Biochemist: A tryptophan sits in a loop beside a stretch of strands on our target, the crossover junction endodeoxyribonuclease RusA. The binder facing those strands is a nanobody.

The target: MTYQVSLPWPATALSPNARAHWAEKARATKKARFDARIACIDAGITKLPWERMHVDIVFCAPDWRPYDSDNALARAKSSLDGVADATGIDDRHWTYAISRGEPVEGGQILVTLSEGAA

The starting nanobody: QVQLQESGGGLVQAGGSLRLSCAASGRTSRIPVMGWYRQAPGKEREFVATILRSGHADYADSVKGRFTISRDNAKNTVYLQMNSLKPEDTAVYYCAANVGFRPGYRSDDEGFYDYWGQGTQVTVSS

Predicted complex (target, then binder):
Amino acid sequence: MTYQVSLPWPATALSPNARAHWAEKARATKKARFDARIACIDAGITKLPWERMHVDIVFCAPDWRPYDSDNALARAKSSLDGVADATGIDDRHWTYAISRGEPVEGGQILVTLSEGAA
Amino acid sequence: QVQLQESGGGLVQAGGSLRLSCAASGRTSRIPVMGWYRQAPGKEREFVATILRSGHADYADSVKGRFTISRDNAKNTVYLQMNSLKPEDTAVYYCAANVGFRPGYRSDDEGFYDYWGQGTQVTVSS
């Protein structure tokens, strides 16, 4: 069983290289986490009966500017916390696959969830 | 737009093996999810297997342990290795692709897939 959801591209304040004020970063953290949880629910993704989860992540940036996967993953941390909230599966039980997709207007994080192997 | 072309179907005796291939072409550099469906005469099209670009795969219970899905991301090609074939595996096998724009469906739901091939016939004789 495989589920797929498109998450909003994370705010610039959440980039590891951003110089945002702490209050702006805190607000962006809460918003990204909430938005991702809502996106999951809207996609029919709720609590899952899985002990482990495989999370296939495709970063579709809003433009062609260079970035690396580690910075993209760090920027997306709050959004992925929202996925954990929706599914009820803590990220210590996840396995990851990360790749770069084609840029899309506004950007997206395309996340595909499946039951993890033992 | 993406075009999918299946190959490798044919006639085989029960207990035998076949390998299906599906090549994707068109205006996509990456395809997040590919899968196989089948339709036997007089029956609804049913899920067989799906595979993510990462290599993670899921199978219908009826084929688990006998079929193996794999993919070559460089060639945008997905394969279905079918072993220990049974007469009930006789069907037209369809390749399907999700290019990332159908949230809200599960991979065992036909609505999940954006593109479909024309199908390839597999006939398993007893």

Structural biologist: Every statement about binding here rests on a prediction, with structures and outcomes alike computed rather than measured. Numbering runs sequentially along each chain, without an antibody scheme.

Biochemist: The first trial changes the binder by p.Ser29Phe/p.Pro32Tyr/p.Pro103Thr. Where do those sit?

Structural biologist: In CDR1, Ser29 hydrogen-bonds to target Glu102, and Pro32 grazes target Gln4 and Leu110. In CDR3, Pro103 brushes target Gln4 through Ser6 and Ala43. Computed binding goes up, making this the current lead. Phe29 rests on target Glu102, Tyr32 on target Val58 and Leu110, and Thr103 on target Ala43. Better surface burial may help, but no mutation can be credited alone.

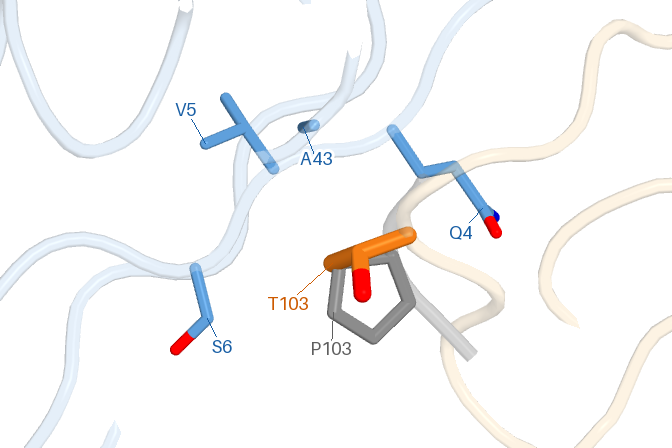
Binder p.Pro103Thr near target Gln4, Val5, Ser6 and Ala43, with the old side chain gray, the new orange and the target blue. In every panel, a dashed line is a polar contact in that particular model; some don't hold up in repeat predictions, and the text doesn't count them.

Biochemist: What about p.Ser107Ala in CDR3?

Structural biologist: Ser107 lies against target Thr2, hydrogen-bonding to its backbone through both main chain and side chain. The variant ranks far lower, with no reliable bound arrangement. Alanine lacks only the hydroxyl, so that group probably anchors the loop.

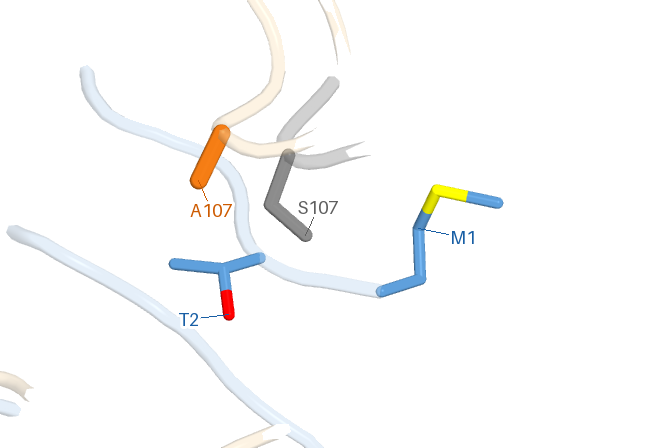
Binder p.Ser107Ala beside target Met1 and Thr2.

Biochemist: And p.Ser54Arg in CDR2?

Structural biologist: Ser54 hydrogen-bonds to target His54. Computed binding goes down. Arginine instead reaches target Ala97 and the Ile98 backbone, which apparently fails to replace the short polar link.

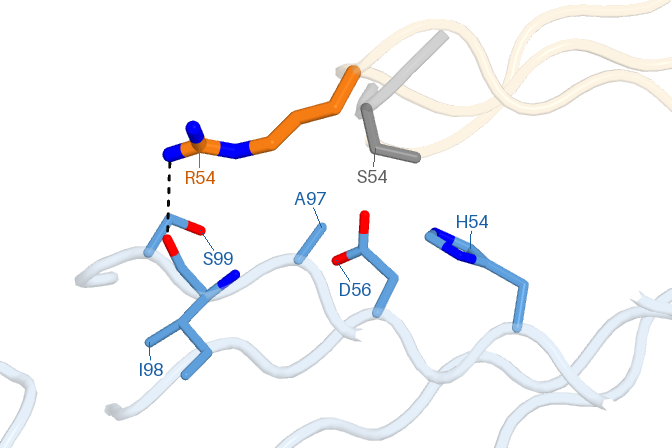
Binder p.Ser54Arg with target His54, Asp56, Ala97 and Ile98.

Biochemist: How does p.Tyr32His/p.Val33Tyr/p.Arg53His fare?

Structural biologist: Tyr32 covers target Val58 and Leu110, Val33 skims target Gln4 and Thr112, and Arg53 grazes target Asp56, Val58 and Ser99. The combination is expected to hurt badly. Its placement is too uncertain to show which mutation is responsible.

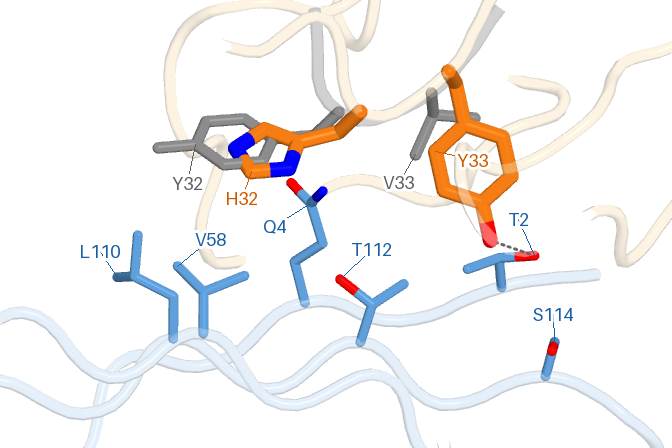
Binder p.Tyr32His/p.Val33Tyr near target Gln4, Val58, Leu110 and Thr112.

Biochemist: What happens with p.Asp58Pro?

Structural biologist: Asp58, in CDR2, hydrogen-bonds to the backbone of target Met1. Computed binding falls steeply. Proline only brushes target Thr2 and Ser114, and binder Phe101 loses its hold on target Gln4, Val5 and Leu110. Both the missing bond and proline's constrained backbone could contribute.

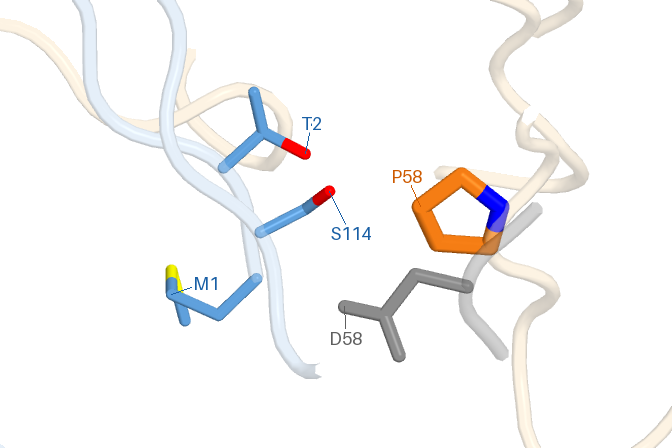
Binder p.Asp58Pro with target Met1, Thr2 and Ser114.

Biochemist: And p.Tyr105Phe in CDR3?

Structural biologist: Tyr105 makes glancing contact with target Thr2 and Tyr3. The ranking is about level, so the current lead stays. Phenylalanine still grazes Thr2, and the hydroxyl seems dispensable.

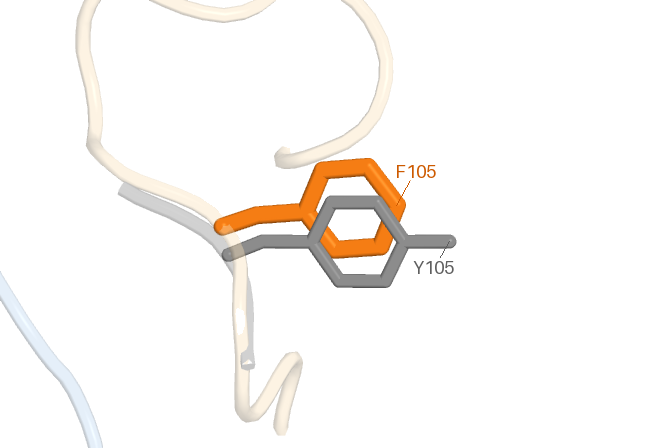
Binder p.Tyr105Phe, with no target residue close enough to draw.

Biochemist: Next door, what does p.Arg106Tyr do?

Structural biologist: Arg106 leans on target Met1 and Tyr3. The variant ranks lower. Tyrosine touches the same partners, so the contacts don't explain the drop.

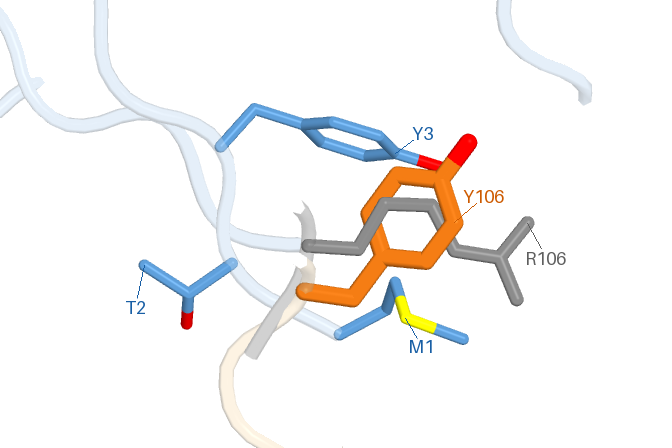
Binder p.Arg106Tyr beside target Met1, Thr2 and Tyr3.

Biochemist: What comes of p.Arg102Ile/p.Tyr105Phe/p.Phe112Asp?

Structural biologist: Arg102's backbone bonds to target Gln4, Phe112 rests against that glutamine, and Tyr105 skims target Thr2 and Tyr3. Computed binding goes far down. Ile102 keeps the bond, and binder Gly104 and Phe105 add backbone bonds to Gln4, but Asp112 has no lasting contact. Trading a ring for a charge may be costly, though this trial doesn't isolate it.

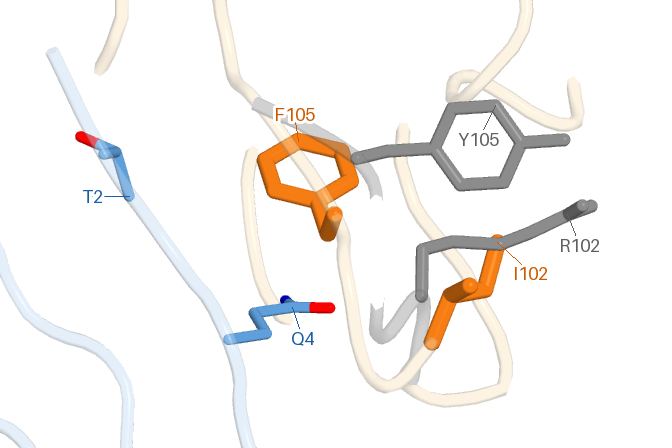
Binder p.Arg102Ile/p.Tyr105Phe near target Thr2 and Gln4.

Biochemist: How about p.Val99Leu?

Structural biologist: Val99, in CDR3, has no consistent contact with the target. The mutation is expected to help and joins the current lead. Leucine has none either, but binder Arg27 gains a salt bridge to target Glu102 and binder Thr103 meets target Val5, while binder Phe101 loses contacts. The effect is presumably indirect, through loop shape.

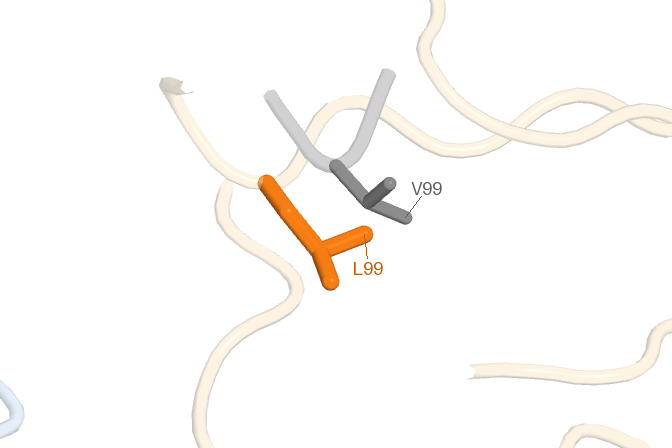
Binder p.Val99Leu, with no target residue within drawing range.

Biochemist: Then p.Arg27Asn in CDR1?

Structural biologist: Arg27 forms that salt bridge with target Glu102. Computed binding holds about steady, and the current lead keeps arginine. Asparagine hydrogen-bonds to the same glutamate, suggesting a neutral polar partner suffices.

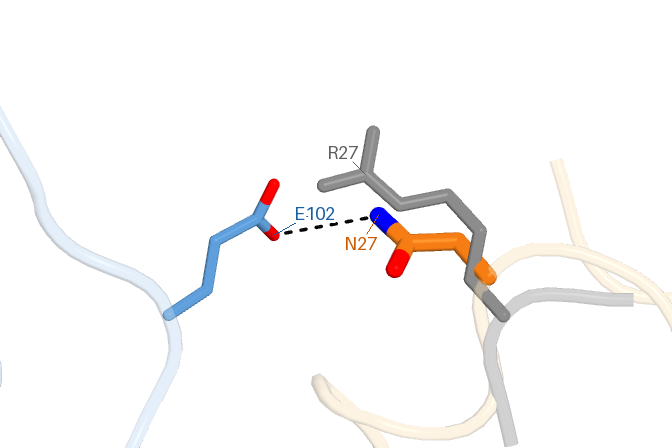
Binder p.Arg27Asn beside target Glu102.

Biochemist: Where does p.Tyr32Ala/p.Arg106Ser/p.Ser107Arg land?

Structural biologist: Tyr32 sits on target Val58 and Leu110, while Arg106 and Ser107 hold target Met1 through Tyr3. It ranks far below the current lead and cannot be placed with confidence. Disturbing both patches is a plausible cause, although the individual shares are unknown.

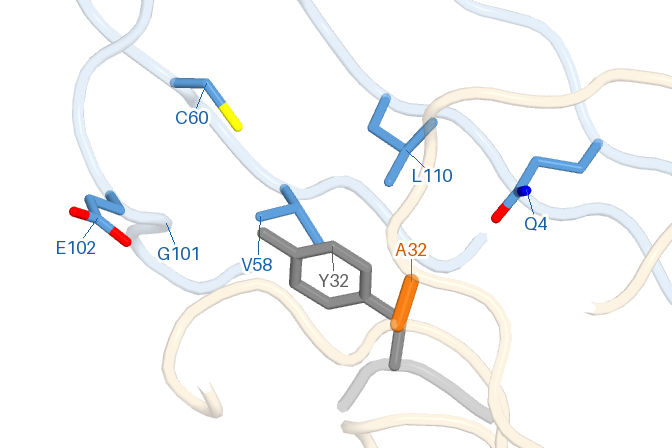
Binder p.Tyr32Ala with target Val58, Gly101, Glu102 and Leu110.

Biochemist: And p.Tyr32Leu by itself?

Structural biologist: Again, tyrosine spans target Val58 and Leu110. Computed binding drops sharply. Leucine keeps only Leu110, and binder Ser54 loses a hydrogen bond to target Asp56. Being hydrophobic seems insufficient without the ring's reach.

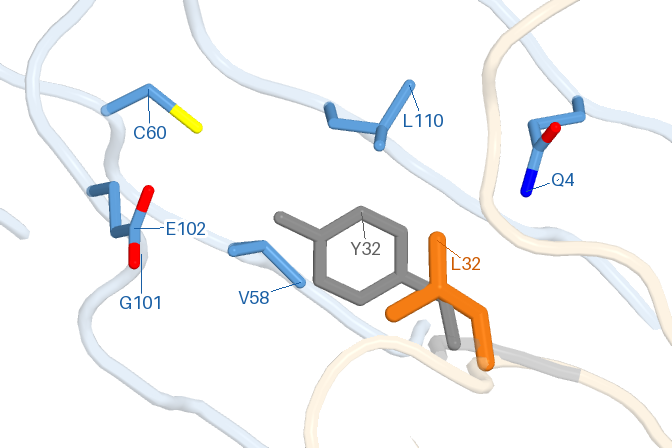
Binder p.Tyr32Leu near target Val58, Cys60 and Leu110.

Biochemist: What about p.Arg30Gly in CDR1?

Structural biologist: Arg30 lies along target Glu102 and forms a salt bridge with it. The variant ranks higher and becomes the current lead. Glycine hardly reaches the glutamate, but binder Arg27 now settles against it, and binder Phe29 against target Arg100. Less bulk or a freer backbone may let those neighbours fit better, outweighing the lost bridge.

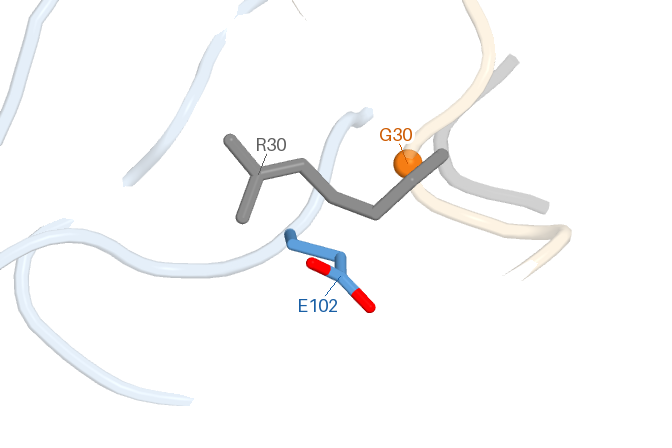
Binder p.Arg30Gly beside target Glu102.

Biochemist: How does p.Ser54Phe compare?

Structural biologist: Ser54 hydrogen-bonds to target His54 and, through its backbone, to target Asp56. This is expected to hurt greatly. Phenylalanine lies on target Asp56 and Ala97 without either bond, and CDR1 loses contacts too. Together with the arginine result, that suggests a spot for something small and polar.

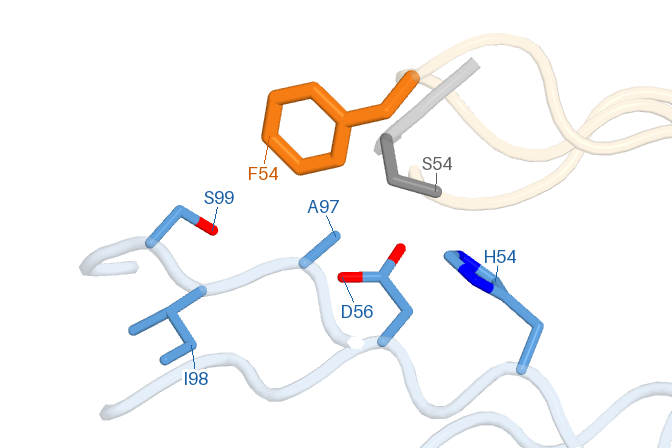
Binder p.Ser54Phe with target His54, Asp56 and Ala97.

Biochemist: And p.Arg53Trp/p.Gly104Trp/p.Ser107Tyr?

Structural biologist: Arg53 hydrogen-bonds to target Asp56 and the Arg100 backbone, Gly104 grazes target Ala43, and Ser107 grips target Thr2. Computed binding goes down heavily, leaving no dependable model of the complex. The rings may crowd the interface, though losing Ser107 could be enough, given the alanine trial.

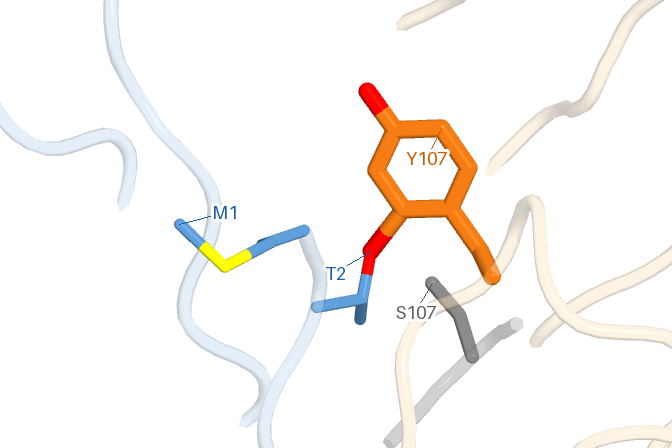
Binder p.Ser107Tyr beside target Met1 and Thr2.

Biochemist: What follows from p.Gly30Arg/p.Tyr32Thr/p.Gly111Leu?

Structural biologist: Gly30 brushes target Glu102, and Gly111 has no stable contact. Tyr32 now covers target Val58, Gly101 and Leu110 and hydrogen-bonds to the Glu102 backbone. The design ranks much lower. Arg30 regains its salt bridge, Thr32 bonds to target Gln4 instead, and Leu111 finds no partner. Uncovering the hydrophobic patch probably contributes, but the mutations aren't separated here.

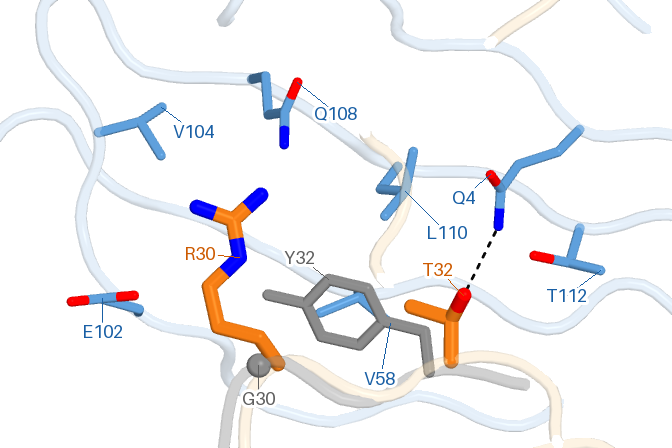
Binder p.Gly30Arg/p.Tyr32Thr near target Gln4, Val58, Glu102 and Leu110.

Biochemist: What does p.Phe112Tyr do?

Structural biologist: Phe112, in CDR3, rests on target Gln4. Computed binding declines. Tyrosine keeps that contact and the loop gains backbone bonds to Gln4, but binder Phe29 leaves target Arg100 and binder Arg53 loses its bond to target Asp56. Accommodating the hydroxyl may shift the other loops.

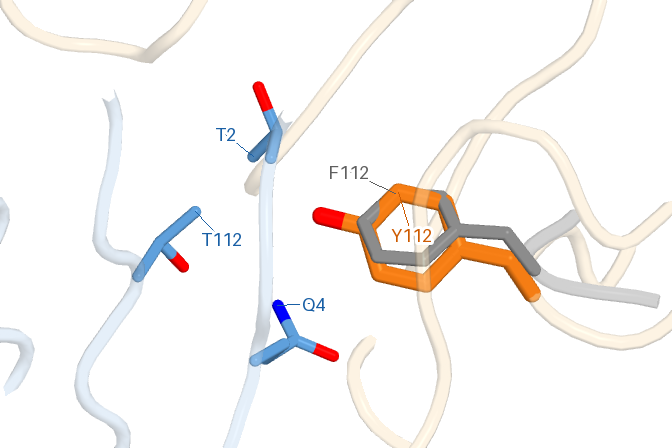
Binder p.Phe112Tyr with target Thr2, Gln4 and Thr112.

Biochemist: And p.Tyr32Met?

Structural biologist: Tyr32 contacts target Val58, Gly101, Leu110 and the Glu102 backbone. The variant ranks far lower. Methionine retains only Val58, while binder Phe29 comes away from target Trp64 and Arg100. A flexible chain apparently cannot brace CDR1 as tyrosine does.

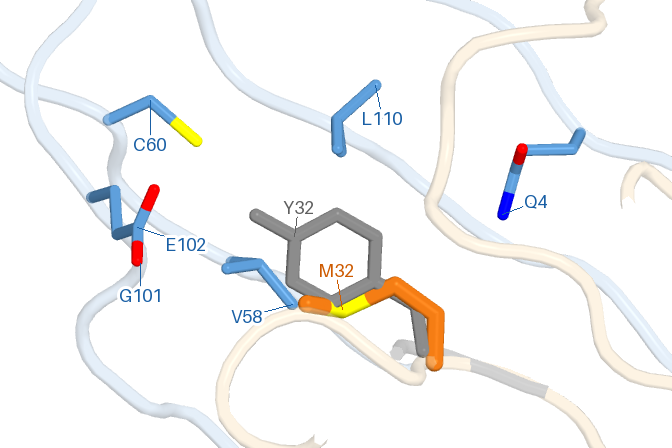
Binder p.Tyr32Met near target Val58, Gly101, Glu102 and Leu110.

Biochemist: Which design is best overall?

Structural biologist: The one carrying p.Ser29Phe/p.Arg30Gly/p.Pro32Tyr/p.Val99Leu/p.Pro103Thr. It ranks far above the start, and its interface is confidently predicted.

Its sequence: QVQLQESGGGLVQAGGSLRLSCAASGRTFGIYVMGWYRQAPGKEREFVATILRSGHADYADSVKGRFTISRDNAKNTVYLQMNSLKPEDTAVYYCAANLGFRTGYRSDDEGFYDYWGQGTQVTVSS

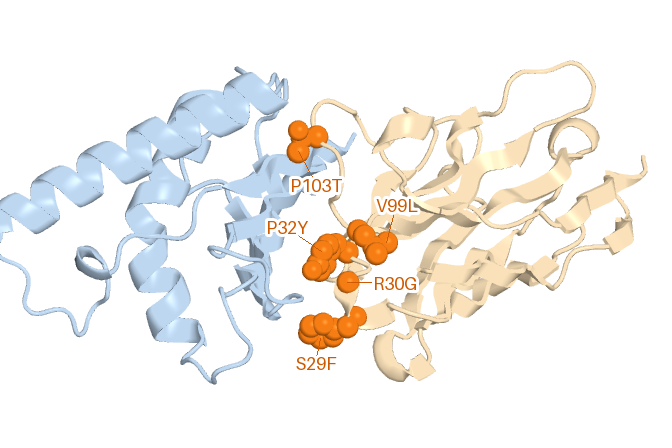
The whole final complex, target pale blue and binder pale orange, with side chains that differ from the start as orange spheres.

Biochemist: So what does this target want from a binder?

Structural biologist: The predictions favor tyrosine at binder position 32, spanning target Val58 and Leu110, and small hydroxyl-bearing serines at 54 and 107, bonding to target His54 and Thr2 respectively. They prefer binder Asp58 and Arg106 at the target's amino terminus, and Phe112's plain ring against target Gln4. Binder Phe29 covers target Trp64 and Arg100 through Glu102, though its contribution is never isolated. Binder Gly30 and Leu99 seem to help indirectly, while position 27 accepts arginine or asparagine, and 105 tyrosine or phenylalanine.

The predictions argue against bulk at binder position 54, losing the serine at 107, proline at 58, tyrosine at 106 or 112, and nonaromatic replacements at 32.